# Shaping a minibinder against a Eucalyptus Bet v I family protein

The target is a Bet v I/Major latex protein domain-containing protein from Eucalyptus, possibly a single domain of it: MSGQVSYETEVKAGAAKVWGLYGTTKMALLAKEALPDTIIGLDILEGQGAVGTIIKITLAGGFSYKEKFTKVDHENRVKETEAIEGGFLNMGLSLYRLRLEVIGKDEESCMIKSTIEYEITNGASFDVSLVSVKLFADIAEVVKKQLTISASAN

The starting design is a 67-residue minibinder: NEDELVSPAQQEGYISLLNYLAEQAWIASGGKSRRIREFMEKLERVKDQPLTPRDIRELFEELRRLQ

A model of the two together, with the target as the first chain:
Amino acid sequence: MSGQVSYETEVKAGAAKVWGLYGTTKMALLAKEALPDTIIGLDILEGQGAVGTIIKITLAGGFSYKEKFTKVDHENRVKETEAIEGGFLNMGLSLYRLRLEVIGKDEESCMIKSTIEYEITNGASFDVSLVSVKLFADIAEVVKKQLTISASAN
Amino acid sequence: NEDELVSPAQQEGYISLLNYLAEQAWIASGGKSRRIREFMEKLERVKDQPLTPRDIRELFEELRRLQ
Repeated sequence: MSGQVSYETEVKAGAAKVWGLYGTTKMALLAKEALPDTIIGLDILEGQGAVGTIIKITLAGGFSYKEKFTKVDHENRVKETEAIEGGFLNMGLSLYRLRLEVIGKDEESCMIKSTIEYEITNGASFDVSLVSVKLFADIAEVVKKQLTISASAN
Repeated sequence: NEDELVSPAQQEGYISLLNYLAEQAWIASGGKSRRIREFMEKLERVKDQPLTPRDIRELFEELRRLQ
């Protein structure tokens, strides 16, 4: 059994500025700093933002997982990560993949699209309503605040 | 299978997710819901106890009712 959920929103900042956060480890670092009651731990275990980068994320309450960057396409502004340890992998998923896309609209606006793809381990029971884009929607709001303030300061 | 204990790894996953969701509900309440605080305290008491799939399902149902 497989499925996906997605969320998208418009940002009044150019795609290149937004990708400078999403296409590196800066998005995760900003999210940790801006949402300290939600993300209580963030550890870059390997790499500096290219494919093969491994990050450990700990959410409030102790929910923790490691993710690996499996795709960082700077030309098309697409990043994919996959859970490799912990989190939903302990609860019956065989795949948890995040895809982050920054889609240009014009010079001063773009869309952020966040997609979670998942697969349930054969024979496992898993409540798919537990898979939520809320964290990434909240991160997108942080990015909007960061970049529109910066754009105004020009 | 309802009578068998979940594995330690599965239990850690479920309990930590319940804690995360309860924290999100607590934040959404403005830090004011006594029932959510009591539920989080219950999670602390049960986190190291042997749990079955029925126990886990009942905890998720309880949290759902508090929201």

The site has a hydrophobic patch formed by the target's F63, F88, M91 and L130. Beside it runs a glycine-rich stretch from L59 to G62, with the target's D37 and T38 farther along. Binder helix 1 supplies most of the contacts, and F60 on helix 3 rests against target L130.

All structures and changes in binding described here come from computation, with no laboratory measurement. Each candidate is made from the running best, initially the starting design, and compared with it.

## Helix 1 and the hydrophobic patch

What does A9Y, early in helix 1, do to binding? It is predicted to be neutral. Alanine only grazes target N90, and the much larger tyrosine does no more, which suggests that this position lies at the fringe of the interface. A9 stays.

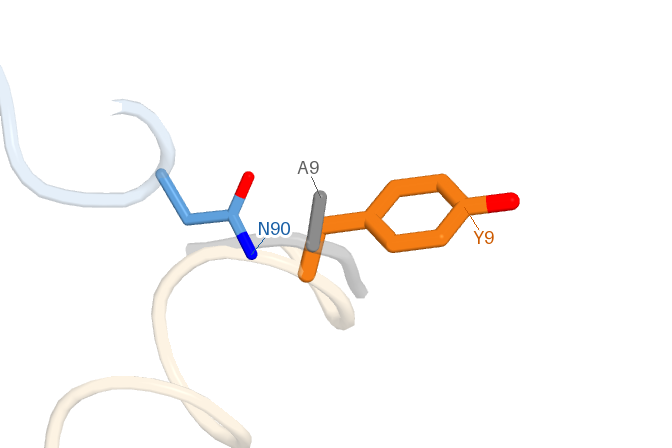
A9Y beside target N90, with the old side chain in gray, the new one in orange and target residues in blue. Throughout, dashed lines are the polar contacts of just the one model drawn; some don't hold up in repeat predictions, and the text doesn't count them.

How does Y14R, farther along the same helix, fare? This mutation is expected to hurt and is dropped. Y14 lies against target M91, whereas the arginine candidate cannot be placed reliably on the target. A flexible, charged side chain is probably a poorer partner for methionine than a flat ring.

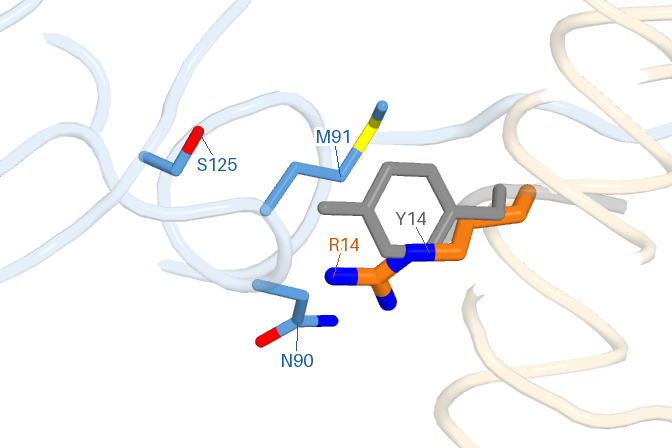
Y14R with target N90, M91 and S125.

What happens with S16F/L17K in the middle of helix 1? The candidate is predicted to bind far worse and is discarded. S16 originally sits against target G62 and F63, while L17 reaches target F63, F88, M91 and L130. No dependable arrangement emerges after the change. Burying a lysine among nonpolar groups is probably costly, and phenylalanine may crowd the target's backbone, but the two effects cannot be separated.

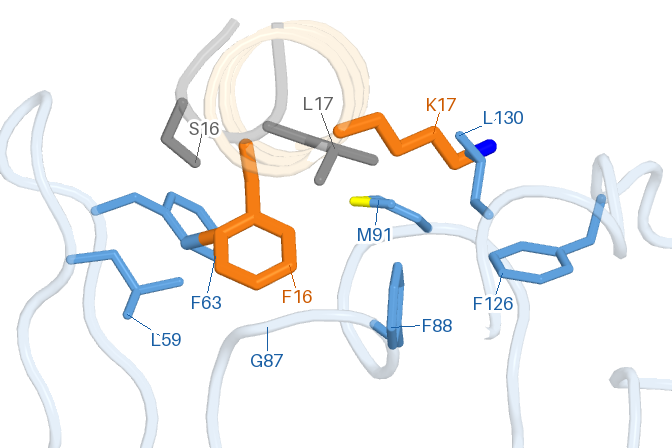
S16F/L17K amid target residues including F63, F88, M91 and L130.

What about L17E/R64L, which alters helices 1 and 3? It is predicted to be strongly deleterious, so the running best stands. R64 has no consistent target partner to lose, and the candidate's binding geometry is uncertain. Suspicion therefore falls on glutamate, which would have to shed water to enter the hydrophobic patch, although R64L may also contribute.

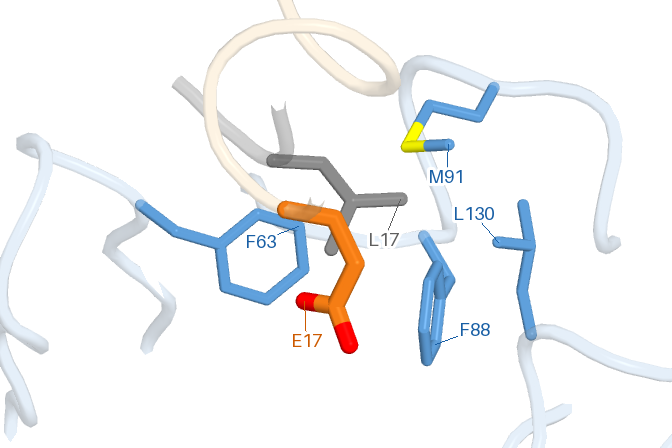
L17E with target F63, F88, M91 and L130.

Does Y20M/Q24T, later in helix 1, change the picture? The pair is predicted to be harmful and is not kept. Y20 covers target T38, L59 and A60, and Q24 brushes target T38 and K134. The new contacts cannot be modelled with confidence. Slender methionine may fail to replace the ring's broad surface, though the shorter side chain at 24 could share the blame.

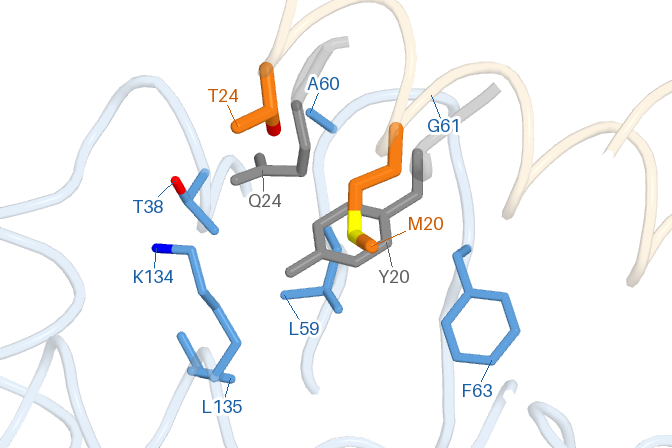
Y20M/Q24T near target residues including T38, L59, A60 and K134.

What comes of G13A, which adds a methyl group to helix 1? It is expected to help, and this candidate becomes the running best. Glycine scarcely reaches target F63 and M91, whereas alanine settles against M91. The methyl plausibly fills a small gap, and alanine's greater preference for helices may also steady the binder.

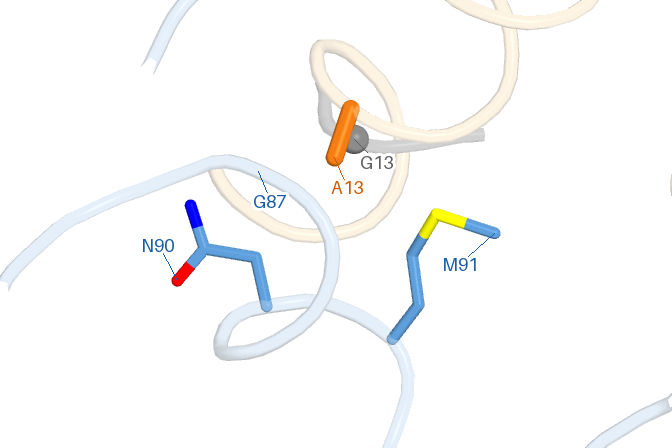
G13A beside target G87, N90 and M91.

With A13 in place, what is the effect of L18V in helix 1? The mutation is predicted to be harmless, with no clear gain, so L18 stays. Neither side chain engages the target consistently. Hydrogen bonds appear elsewhere, from Y14 to the backbone of target M91 and from R64 to target S129, showing that extra modelled contacts need not improve a prediction.

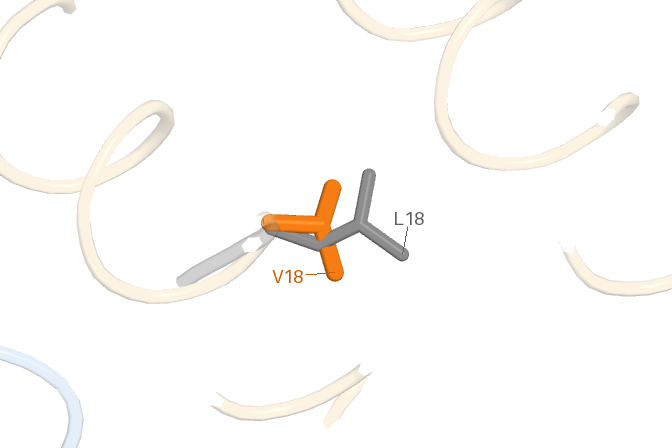
L18V, with no target residue near enough to be drawn.

## Along the glycine-rich stretch

How does A9Q/S16V/Q24D, spread along helix 1, compare? It is predicted to bind worse and is set aside. Q9 loses the faint contact with target N90, and V16 keeps target F63 but loses G62. D24 forms a salt bridge with target K134, yet also lies near the negative charge of target D138. Meanwhile A13 parts from target M91, and Y20 trades target T38 for F63. The salt bridge apparently cannot offset these disturbances, though no single mutation can be blamed.

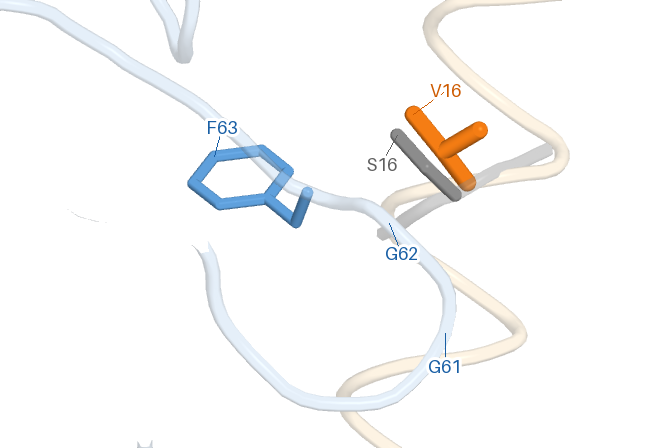
S16V with target G61, G62 and F63.

What does S16E do on its own? It is predicted to be deleterious, and serine is retained. Both residues lie against target G62 and F63, so the contacts do not explain the difference. One possibility is that a spot so near the target's backbone suits a small, uncharged side chain.

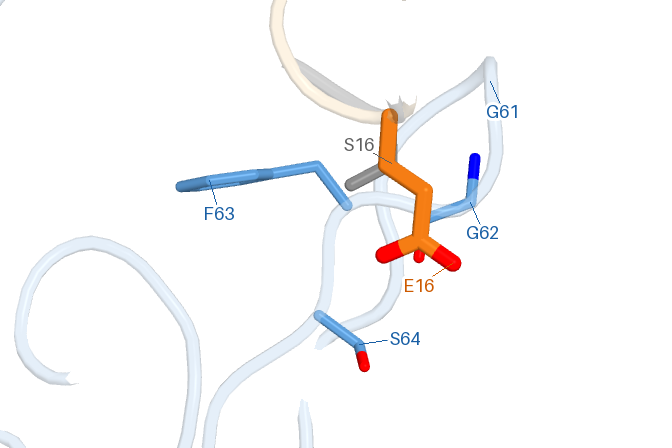
S16E beside target G61, G62, F63 and S64.

And A9H/S16I, at two of the same helix 1 positions? This pair is expected to hurt greatly and is dropped. A9 skims target N90 and S16 meets target G62 and F63, but the candidate has no trustworthy placement. Since position 9 tolerates tyrosine, the bulky, branched isoleucine at 16 is the likelier cause.

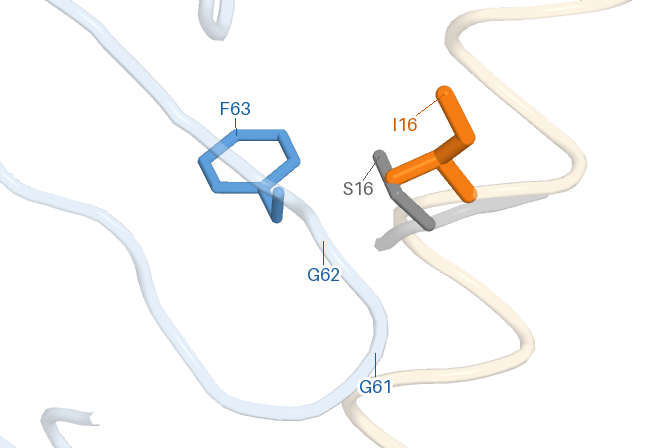
S16I with target G61, G62 and F63.

What follows from A13L/E23F, which puts larger hydrophobic groups on helix 1? The combination is predicted to be harmful and is not adopted. E23 meets target A60, while F23 spreads over target T38, L59 and A60. However, L13 only brushes target N90 and M91, losing alanine's close fit against M91.

The binder also shifts. S16 leaves target G62 and F63 for M91 and a hydrogen bond to N90, E12 meets target N90, and Y14 loses target M91. Leucine may be too large for the gap that alanine fills, though either mutation could drive the movement.

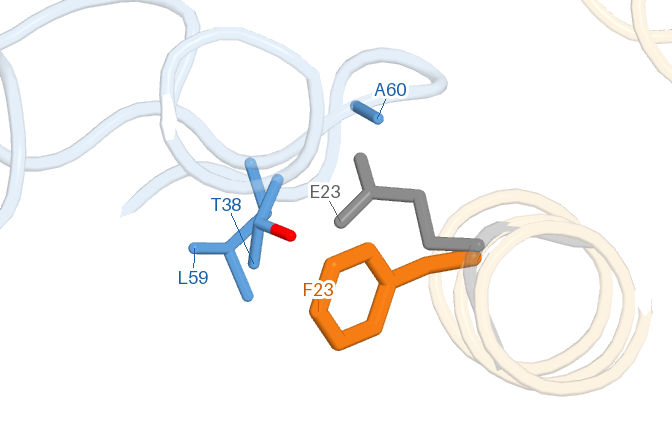
E23F with target T38, L59 and A60, the old binder superimposed on the new pose.

## Around the target's M91

How does Y14L, an aliphatic replacement in helix 1, perform? The candidate is predicted to bind worse, leaving the running best unchanged. Leucine touches target M91 just as tyrosine does, so the contacts offer no clear reason. Taken with Y14R, the result suggests that a ring matters here, perhaps because aromatic rings interact well with methionine's sulfur.

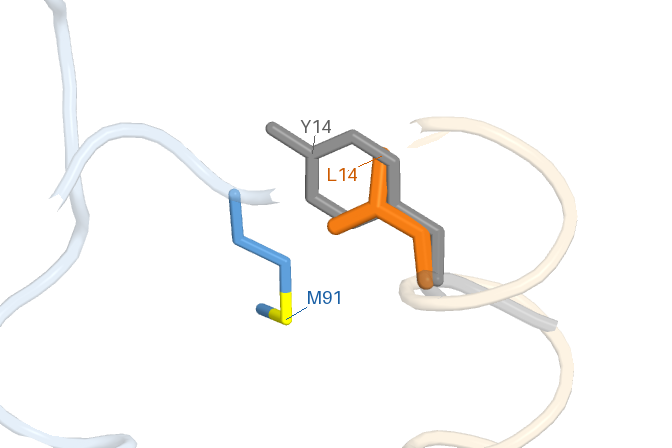
Y14L beside target M91.

What is the result of Y14H/I27L, both in helix 1? The pair is predicted to be strongly beneficial, and both mutations join A13 in the running best. Histidine keeps a ring against target M91. L27 lightly touches target D37, where isoleucine has no lasting contact. These modest differences do not account for so large a gain, and neither mutation can be credited alone.

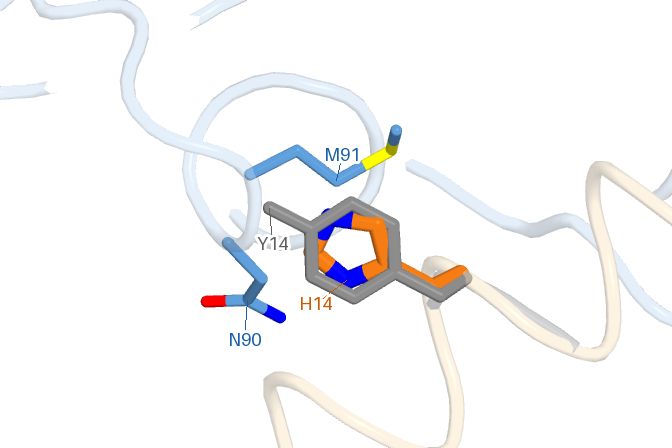
Y14H with target N90 and M91.

Where does L17F, at the center of helix 1, lead? It is predicted to be helpful and is carried forward. Phenylalanine meets the same target residues as leucine: F63, F88, M91 and L130. Its larger, still nonpolar surface probably fills this partly aromatic patch more fully. Elsewhere, E23 gains a hydrogen bond to the backbone of target G61, and L27 sits more snugly against target D37.

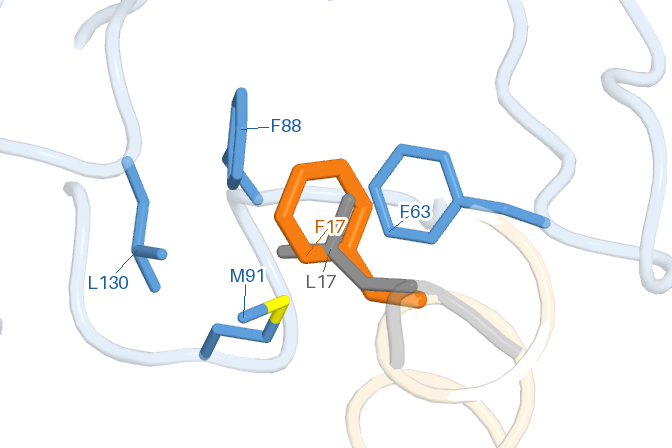
L17F among target F63, F88, M91 and L130.

How does the binder respond to S16N/F17V/Y20W on its helix 1 face? It is predicted to bind far worse, and the mutations are discarded. The old residues span the site, with S16 on target G62 and F63, F17 in the hydrophobic patch, and Y20 on target T38, L59 and A60. Their replacements yield no reliable complex. Valine may leave a cavity while asparagine and tryptophan crowd their neighbors, but their shares are unknown.

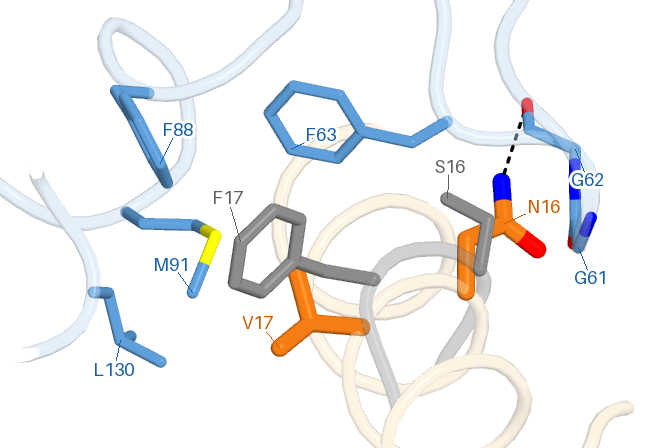
S16N/F17V with target G61, G62, F63, F88, M91 and L130.

## The edge near the target's D37

What does E23S/G31R/E61A do, changing helix 1, a loop and helix 3, respectively? It is expected to help and becomes the running best. R31 forms a salt bridge with target D37, where glycine has no stable partner. S23 gives up the hydrogen bond to target G61 and only grazes target A60, while binder position 61 makes no consistent contact either way. Q24 takes over from Y20 against target T38.

The salt bridge is a plausible source of the gain, and removing negative charges may ease the approach to an acidic edge, but none of these mutations is tested alone.

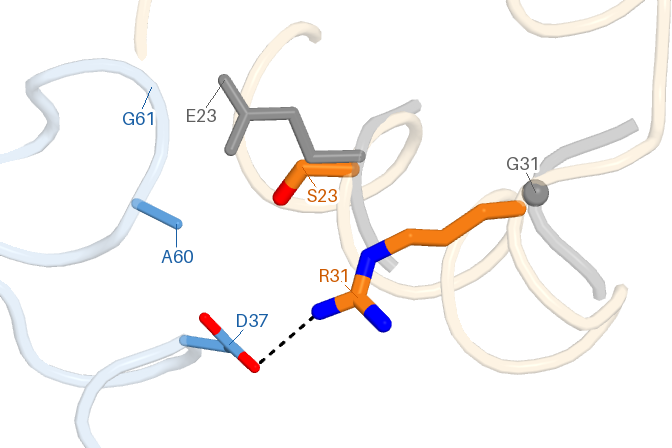
E23S/G31R with target D37, A60 and G61.

## The interface as a whole

The overall best design carries G13A/Y14H/L17F/E23S/I27L/G31R/E61A. Its interface is modelled with confidence, and it is predicted to bind far better than the start.

Its sequence is: NEDELVSPAQQEAHISFLNYLASQAWLASGRKSRRIREFMEKLERVKDQPLTPRDIRELFAELRRLQ

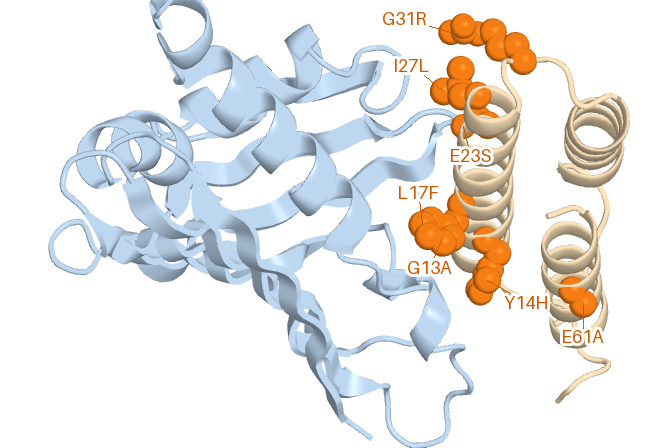
The final complex, with the target in pale blue, the binder in pale orange and side chains that differ from the start as orange spheres.

The predictions favor a large nonpolar residue at binder position 17, with phenylalanine the best of those tried, against target F63, F88, M91 and L130. Binder F60 adds to the cover on target L130. Around this core, they favor alanine at 13 and a ring at 14 beside target M91, small serine at 16 against target G62 and F63, and tyrosine at 20 over target L59 and A60. N19, never varied, rests on target G61.

The modelled rim is more polar. Q24 hydrogen-bonds to target T38 and the backbone of D37, L27 lies against target D37, and R31 and R64 form salt bridges with target D37 and D127, respectively.

The predictions disfavor arginine or leucine at 14 and glutamate at 16. Less certainly, because the evidence comes from combined mutations, they also argue against charge or a smaller side chain at 17, bulk at 13 or 16, and replacing the tyrosine at 20.